# A nanobody against a bacterial globin

How does a binder grip a surface that is both greasy and charged? On this globin from *Thioalkalivibrio versutus*, helices present phenylalanine, methionine and leucine close to arginines and acidic side chains. A nanobody must cover the nonpolar groups without stranding the charges. Nothing here has been tested at the bench: the structures and all effects on binding are a model's predictions.

The target: MTPPNVESSYRRCCADASFLARFRLALRAADGQVSGIFDPLSARQQEVMLDASIRAALDFSSGDPQGASRVSEMIHVHGRQGRVPVPPALYPVWLESLIQAVRETDPHWSDALERRWRAQLMPAVDMFVELYLSA

The starting nanobody: QVQLVESGGGLVQAGGSLRLSCAASGSTFSPFYMGWYRQAPGKQRELVATIIIGGTTIYADSVKGRFTISRDNAKNTVYLQMNSLKPEDTAVYYCRHHYLTEDEYLGYWGQGTQVTVSS

A model of the two together, with the target as the first chain:
């Protein structure tokens, strides 16, 4: 089960209309390869996709079987031979950009909350990185 | 504190089977991931199969249909049943567990067990 304070933090962030825009902009600013993936999509489509990625990662770490199935499907899509390959180096960028957006939007941000976010996001990050070449 | 001990490796002819075991000692709770990696000489270590705390399994494409990962929660042990073995499966197989708490995500490795598949 995802810790209550990470889930509460996600809800507070989502209540701030700027949250996903901050995440999108931080991610695109951090790495030029992201621009190539995102340029065909509208800003709204990018933000919907990014929100779905957060939800999938948190559901996965909670031990939810539907979350595990969703991550498994996403690994197939984003692996080296998938329809939308995502190089493994981009997952740390995704992580840091998300943490920055949470830091900027959650009024209850703390160092302890950051550690909890990182711990809860890492299981999915590891799977995508570790299975890139094997998927 | 957590120690992982693999067993069950060895030499087998192509088409044969082996069953690897990985027992955890010193652990106080169930890991989030229990899995198997392998590394052949001159190659990068790769994930072979993993089982997640909720029971979902994920396999590398190269082993799907031939390998089955399972766990015995009472014994804190994960197994890899390897059937229809090929020379390409020759590698050192490593057990890895990851533990997830509210604010920590920690991984542990076993020492590895050699699997050799002769043609």
């Amino acid at each position: 089960m995802t810790p209550p304070n990470v889930e509460s933090s996600y809800r507070r962030c989502c209540a701030d209309a700027s949250f996903l825009a901050r995440f999108r902009l931080a991610l695109r600013a951090a790495d030029g390869q992201v621009s190539g993936i995102f340029d065909p999509l509208s800003a709204r489509q990018q933000e919907v996709m990014l929100d779905a990625s957060i939800r999938a990662a948190l559901d996965f770490s909670s031990g939810d079987p539907q979350g595990a199935s969703r991550v498994s499907e996403m690994i197939h899509v984003h692996g080296r031979q998938g329809r939308v390959p995502v190089p493994p180096a981009l997952y740390p960028v995704w992580l840091e950009s998300l943490i920055q957006a949470v830091r900027e939007t959650d009024p209850h941000w703390s160092d302890a909350l950051e550690r909890r976010w990182r711990a809860q996001l890492m299981p999915a990050v590891d799977m995508f990185v570790e299975l890139y070449l094997s998927a | 504190q957590v120690q992982l001990v693999e067993s069950g490796g060895g030499l087998v002819q192509a088409g044969g089977s082996l069953r690897l075991s990985c027992a955890a000692s010193g652990s106080t709770f169930s890991p989030f991931y229990m899995g198997w990696y392998r590394q052949a000489p001159g190659k990068q270590r790769e994930l072979v199969a993993t089982i997640i705390i909720g029971g979902t399994t994920i396999y590398a494409d190269s082993v799907k249909g031939r390998f089955t990962i399972s766990r015995d929660n009472a014994k804190n042990t994960v197994y890899l049943q390897m059937n229809s073995l090929k020379p390409e499966d020759t590698a050192v197989y490593y057990c890895r567990h990851h533990y997830l708490t509210e604010d920590e995500y920690l991984g542990y490795w076993g020492q590895g067990t050699q699997v050799t598949v002769s043609s």

Numbering runs sequentially along each chain, without an antibody scheme. Mutated residues always belong to the nanobody, and the partners they touch to the target. Each candidate is compared with the baseline, the best design so far.

## The CDR loops across the helices

What happens with Tyr33 to Leu, Thr56 to Glu, Ile58 to Leu and Glu102 to Asp? The first three touch the target's Met127, Ala68 and Ser72 respectively, while Glu102 contacts Pro3, pairs with Arg116 and makes a backbone hydrogen bond to Gln120. The set is predicted to be deleterious. Leu58 adds Met127 and Leu131, and Glu56 adds Pro65, but Leu33 only grazes Met127 and Asp102 lacks the salt bridge. Those losses may outweigh the gains.

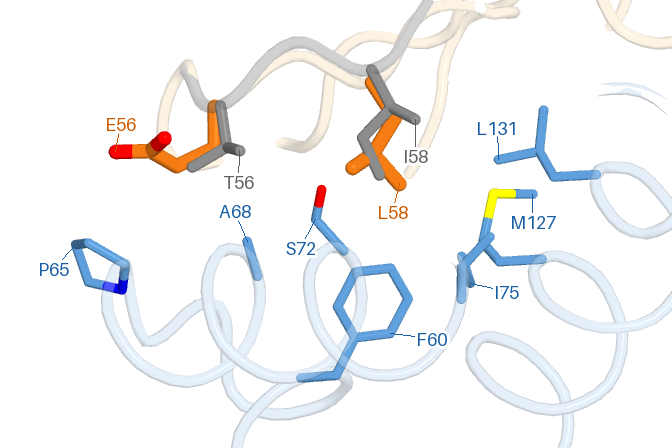
Ile58 to Leu and Thr56 to Glu near Pro65, Ala68, Ser72 and Met127, with old side chains gray, new ones orange and target residues blue. Throughout, dashed lines are the polar contacts of just the one model drawn; a bond that most other predictions lack is treated as absent in the text.

And Glu102 to Asp alone, shortening the partner of Arg116 by one carbon? This is predicted to be strongly deleterious. The salt bridge and the bond to Gln120 survive, but the Pro3 contact goes, as does nanobody Ile58's contact with Ser72. Perhaps the shorter reach shifts the whole binder.

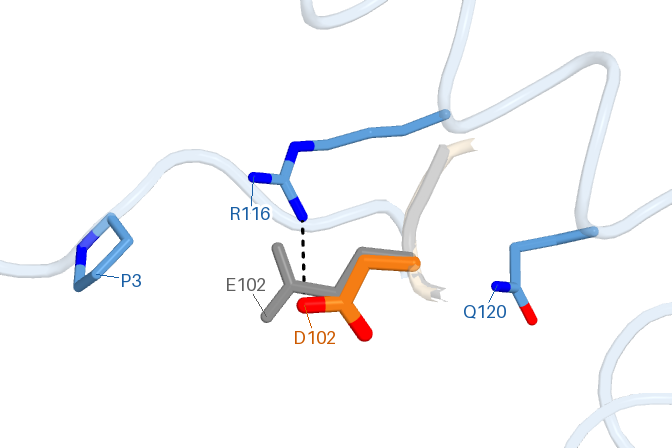
Glu102 to Asp with the target's Pro3, Arg116 and Gln120.

Suppose Glu102 to Asp comes with Phe32 to Leu, Ile52 to Leu and Thr56 to Ile? Phe32 lies against Phe60, Ser61 and Pro123, Ile52 against Phe60, and Thr56 against Ala68. The combination is predicted to be beneficial and becomes the baseline. Leu32 gives up Phe60, but Leu52 adds Ala68 and Met127, Ile56 adds Ser69, and nanobody Arg96 pairs with target Glu130. Broader nonpolar coverage may explain the gain, though no single mutation can be credited.

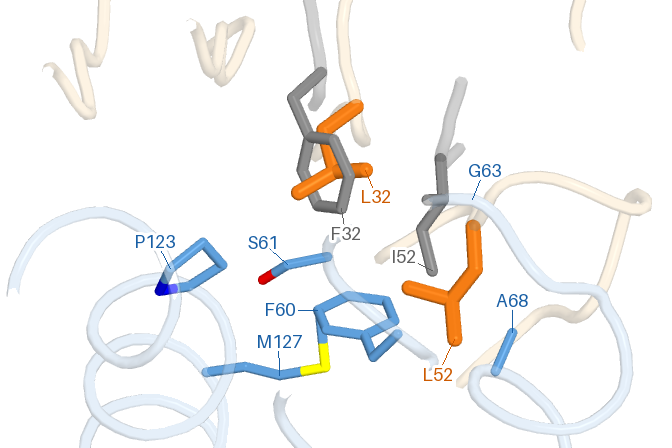
Phe32 to Leu and Ile52 to Leu near the target's Phe60, Ser61, Ala68 and Met127.

## CDR3 and its neighbours

How does the site take Ile56 to Tyr, Ile58 to Val, Leu100 to Trp and Glu104 to Phe? Ile56 touches Ala68 and Ser69, Ile58 touches Ser72 and Leu131, Leu100 sits among Ser61, Ala119 and Pro123, and Glu104 skims Ala119. The predicted effect is strongly deleterious, and the nanobody cannot be placed reliably. Three new aromatic rings may be too much bulk.

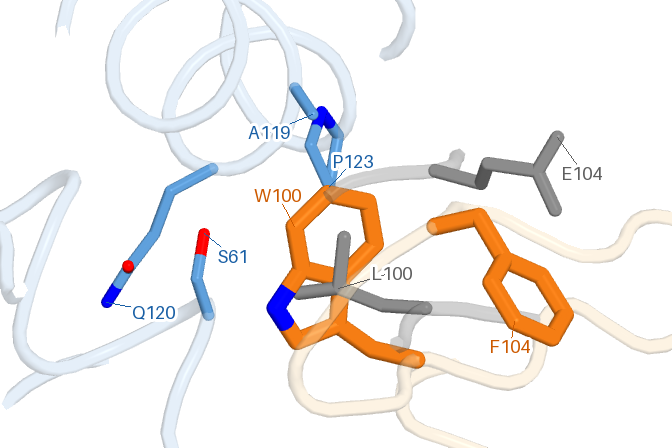
Leu100 to Trp and Glu104 to Phe near the target's Ser61, Ala119 and Pro123.

What about Leu100 to Trp by itself, in that niche between Ser61, Ala119 and Pro123? It too is predicted to be strongly deleterious, again without a trustworthy complex. The indole probably does not fit, which could by itself account for the previous result.

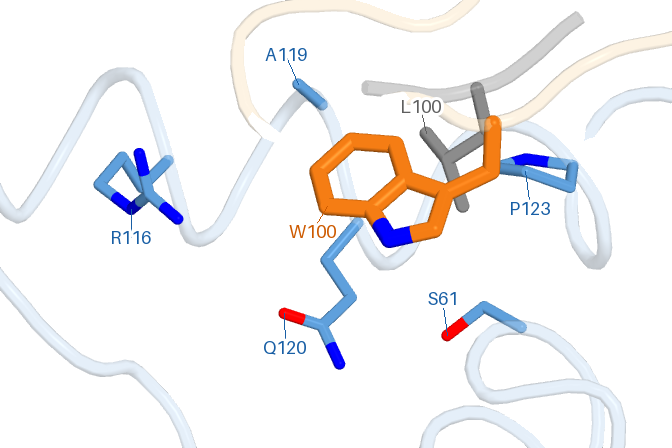
Leu100 to Trp among the target's Ser61, Ala119, Gln120 and Pro123.

Does branching matter in Leu32 to Ile, Leu52 to Ile, Ile53 to Val and Leu100 to Ile? Leu32 and Leu100 share Ser61 and Pro123, Leu52 spans Phe60, Ala68 and Met127, and Ile53 touches Gly63. Together these mutations are predicted to be deleterious. Ile32 and Ile100 both lose Ser61, Ile100 trades Ala119 for Gln120, and Ile52 loses Ala68. Branching next to the backbone may deny them leucine's reach.

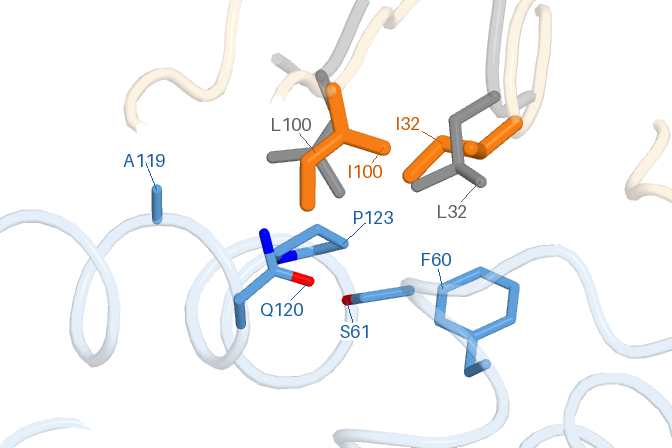
Leu100 to Ile and Leu32 to Ile near the target's Ser61, Ala119 and Pro123.

What follows from Asp102 to Val and Asp103 to Arg? Both aspartates rest against Arg116; Asp102 also forms a salt bridge with it and a backbone bond to Gln120. The pair is predicted to be strongly deleterious. Val102 makes just a backbone bond to Arg116, Arg103 brushes Ala119, and nanobody Thr101 loses its bond to Gln120. Removing two negative charges and adding a positive one beside the target's arginines is the likely cause.

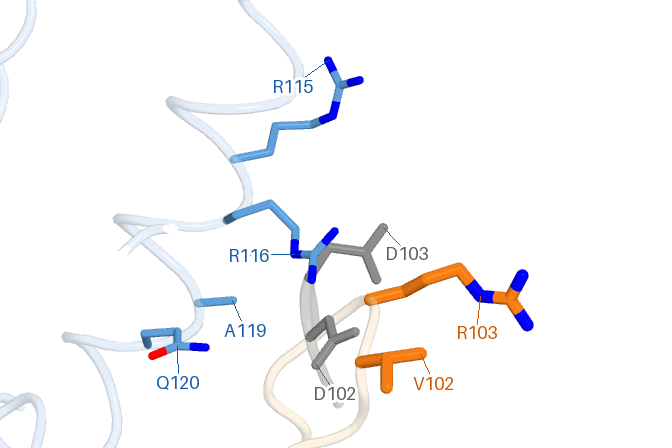
Asp102 to Val and Asp103 to Arg beside the target's Arg115 and Arg116.

## The Met127 patch and the arginine pair

What do Tyr33 to Leu and Ile58 to Leu do on this baseline? Tyr33 contacts Phe60, Pro123 and Met127 and hydrogen-bonds to the Pro123 backbone, while Ile58 touches Ser72 and Leu131. The pair is predicted to be beneficial and is carried forward. Leu33 meets Phe60 and Met127 only lightly, but Leu58 and the framework's Leu47 now reach Met127. The leucines may enclose the methionine better. Both mutations were in the first candidate, so their company evidently matters.

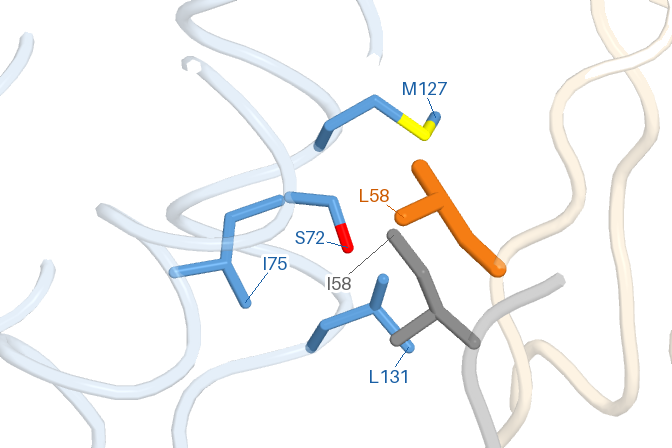
Ile58 to Leu with the target's Ser72, Ile75, Met127 and Leu131.

Next, what of Asp103 to Gly, at a residue lying against Arg115 and Arg116? The mutation is predicted to be deleterious. Glycine hardly reaches either arginine, and nanobody Thr101 and Asp102 lose their backbone bonds to Gln120. Lost charge and a floppier loop could both contribute.

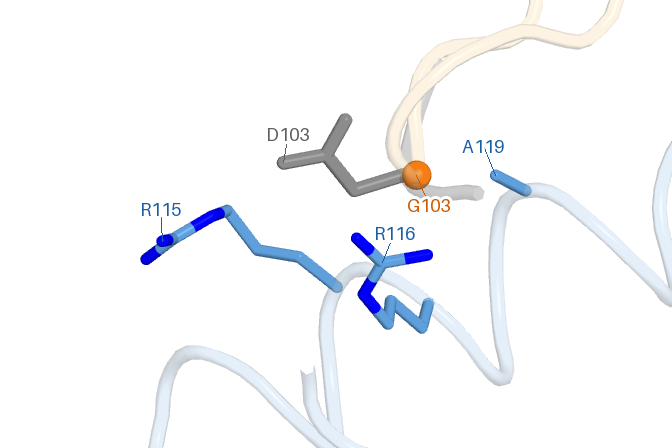
Asp103 to Gly near the target's Arg115, Arg116 and Ala119.

How do Leu52 to Glu and Leu58 to Phe fare? Leu52 now touches Phe60 and Gly63, and Leu58 touches Ser72, Met127 and Leu131. A strongly deleterious effect is predicted, with no dependable binding arrangement. A charge against Phe60 or a crowding ring at 58 could be responsible.

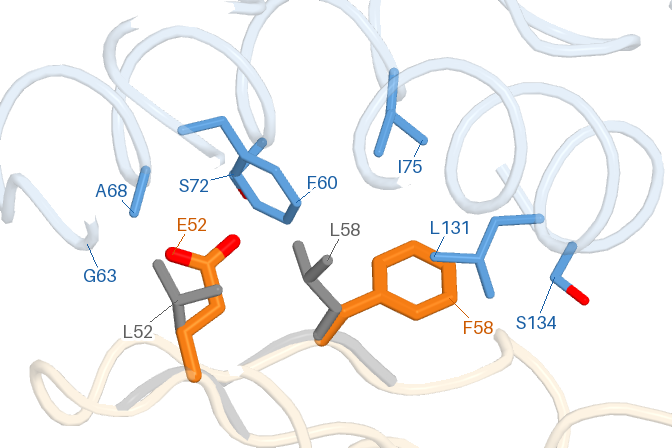
Leu58 to Phe and Leu52 to Glu, laid onto the baseline's pose, near the target's Phe60, Ser72 and Leu131.

What if we combine Leu32 to Asn, Leu52 to Pro, Asp103 to Ser and Tyr105 to Leu? The old residues touch, in turn, Ser61 and Pro123, Phe60 and Gly63, the two arginines, and Met122 and Pro123. This candidate is predicted to be strongly deleterious, and its placement is uncertain. It alters all three loops, so the cause cannot be pinned down.

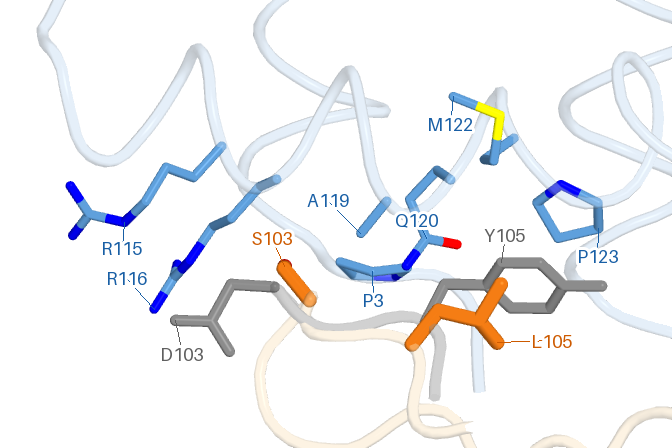
Tyr105 to Leu and Asp103 to Ser, laid onto the baseline's pose, near the target's Arg115, Arg116 and Met122.

## Around Phe60 and Pro123

What does Leu52 to Gln change against Phe60 and Gly63? It is predicted to be neutral, so leucine stays. Glutamine keeps both contacts and adds a hydrogen bond to the Phe60 backbone, which may just repay the cost of taking an amide out of water.

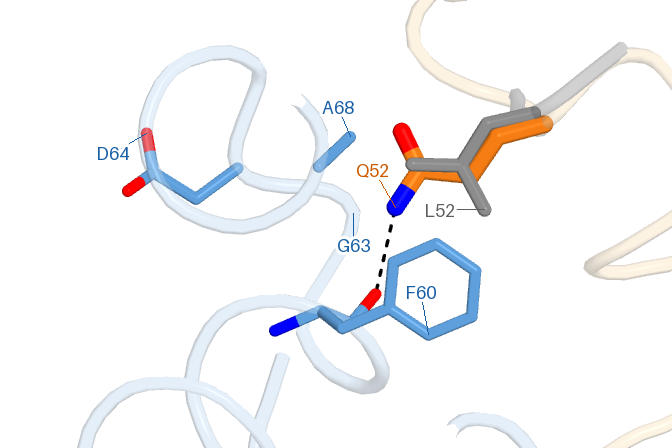
Leu52 to Gln with the target's Phe60, Gly63, Asp64 and Ala68.

Where do Leu100 to Gly and Asp103 to Gly lead? Leu100 now contacts Ser61, Ala119 and Gln120, and Asp103 the arginines. The prediction is strongly deleterious, and the model finds no convincing fit. Since Gly103 alone does less harm, emptying the niche at 100 probably adds to the damage.

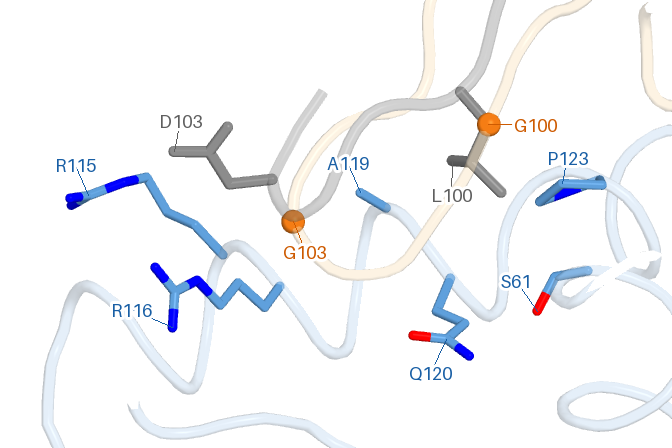
Leu100 to Gly and Asp103 to Gly near the target's Ser61, Arg115, Arg116 and Ala119.

And Leu100 to Asn with Tyr105 to Leu? The leucine occupies that same niche, and the tyrosine covers Met122 and Pro123. These mutations are also predicted to be strongly deleterious, leaving the binder's position unresolved. Both remove nonpolar surface from CDR3, a plausible explanation.

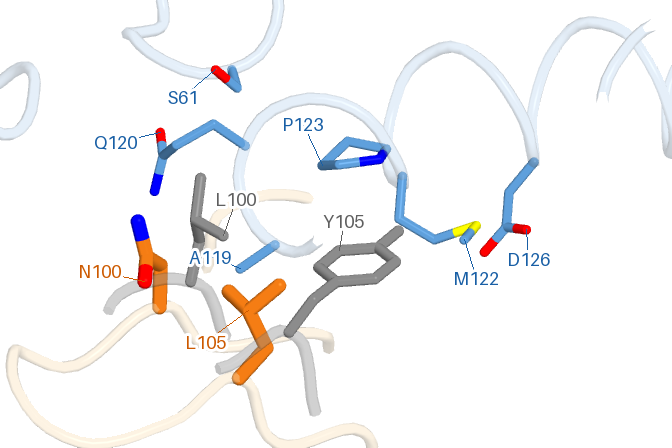
Leu100 to Asn and Tyr105 to Leu, laid onto the baseline's pose, near the target's Ala119, Met122 and Pro123.

## The base of CDR3 and the CDR2 face

What should we expect from His98 to Ser, at a residue with no steady target contact? It is predicted to be beneficial, and Ser98 joins the baseline. Serine makes no steady contact either, yet salt bridges return from nanobody Arg96 to target Glu130 and from nanobody Asp102 to target Arg116. The effect seems indirect: a smaller residue may let CDR3 settle differently.

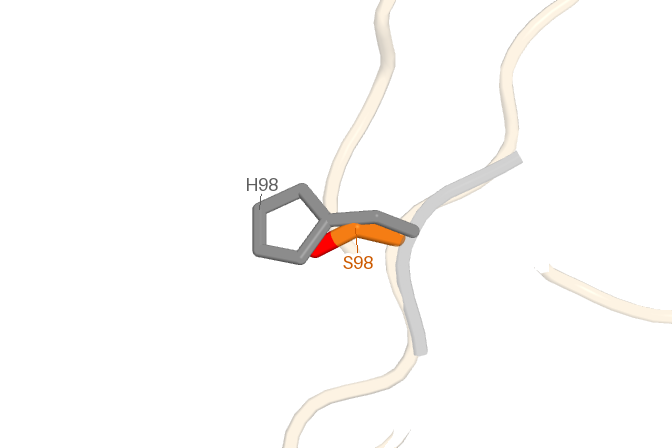
His98 to Ser, with no target residue close enough to be drawn.

What about Ile56 to Val, next to Ala68? The predicted effect is neutral, and isoleucine remains. Valine keeps Ala68 and adds Pro65, suggesting that either aliphatic side chain serves here.

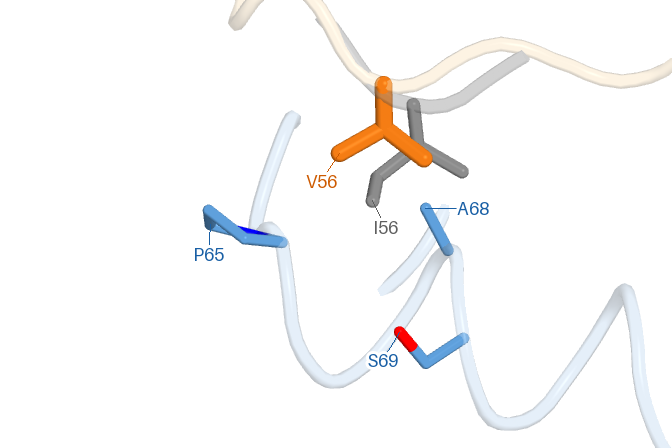
Ile56 to Val with the target's Pro65, Ala68 and Ser69.

How do Leu52 to Tyr, Tyr59 to Val, Leu100 to Asn and Tyr105 to Phe play out? Leu52 touches Phe60, Gly63 and Ala68, Tyr59 grazes Leu131, Leu100 fills its niche, and Tyr105 covers Met122 and Pro123. The set is predicted to be strongly deleterious. Tyr52 hydrogen-bonds to the backbone of Phe60, Gly63 and Asp64, and Phe105 adds Asp126. Asn100 bonds to Ser61 but leaves Ala119 and Gln120. New hydrogen bonds may not make up for that lost packing.

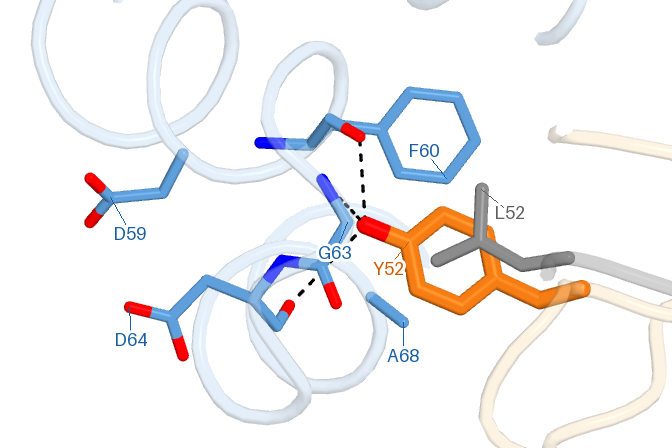
Leu52 to Tyr near the target's Phe60, Gly63, Asp64 and Ala68.

## What this surface asks of a binder

The best design carries Phe32 to Leu, Tyr33 to Leu, Ile52 to Leu, Thr56 to Ile, Ile58 to Leu, His98 to Ser and Glu102 to Asp. It has a confidently modelled interface and is predicted to be far better than the start.

Its sequence: QVQLVESGGGLVQAGGSLRLSCAASGSTFSPLLMGWYRQAPGKQRELVATILIGGITLYADSVKGRFTISRDNAKNTVYLQMNSLKPEDTAVYYCRHSYLTDDEYLGYWGQGTQVTVSS

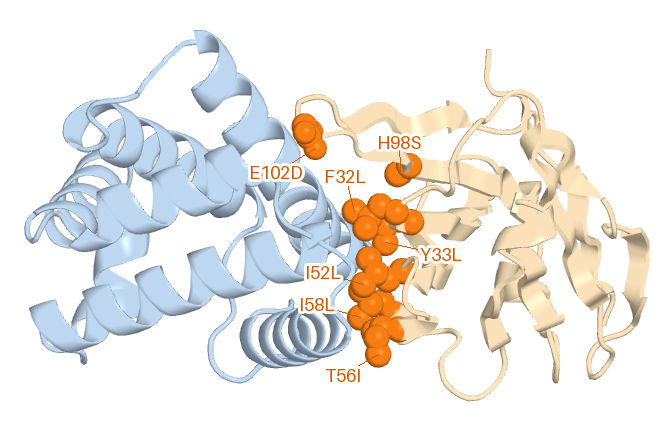
The final complex, with the target pale blue, the nanobody pale orange and side chains that differ from the start as orange spheres.

The predictions favor medium-sized aliphatic side chains over the target's Phe60, Ala68, Pro123, Met127 and Leu131: leucines at nanobody positions 32, 33, 52 and 58, and isoleucine or valine at 56. Position 52 also accepts glutamine. They favor keeping Leu100 against target Ala119 and Tyr105 over target Met122, though the tyrosine is never changed alone.

They also favor matched charges: acids at nanobody positions 102 and 103 for the target's Arg115 and Arg116, and nanobody Arg96 for target Glu130. The backbone bonds from CDR3 to target Gln120 appear worth preserving, and serine is preferred to histidine at nanobody position 98.

On this evidence, avoid bulk at 100, glycine at 103 and positive charge facing the arginines. Be wary of any replacement for Leu100, and judge each mutation in context, since Asp102 is predicted to be harmful alone yet belongs to the best design.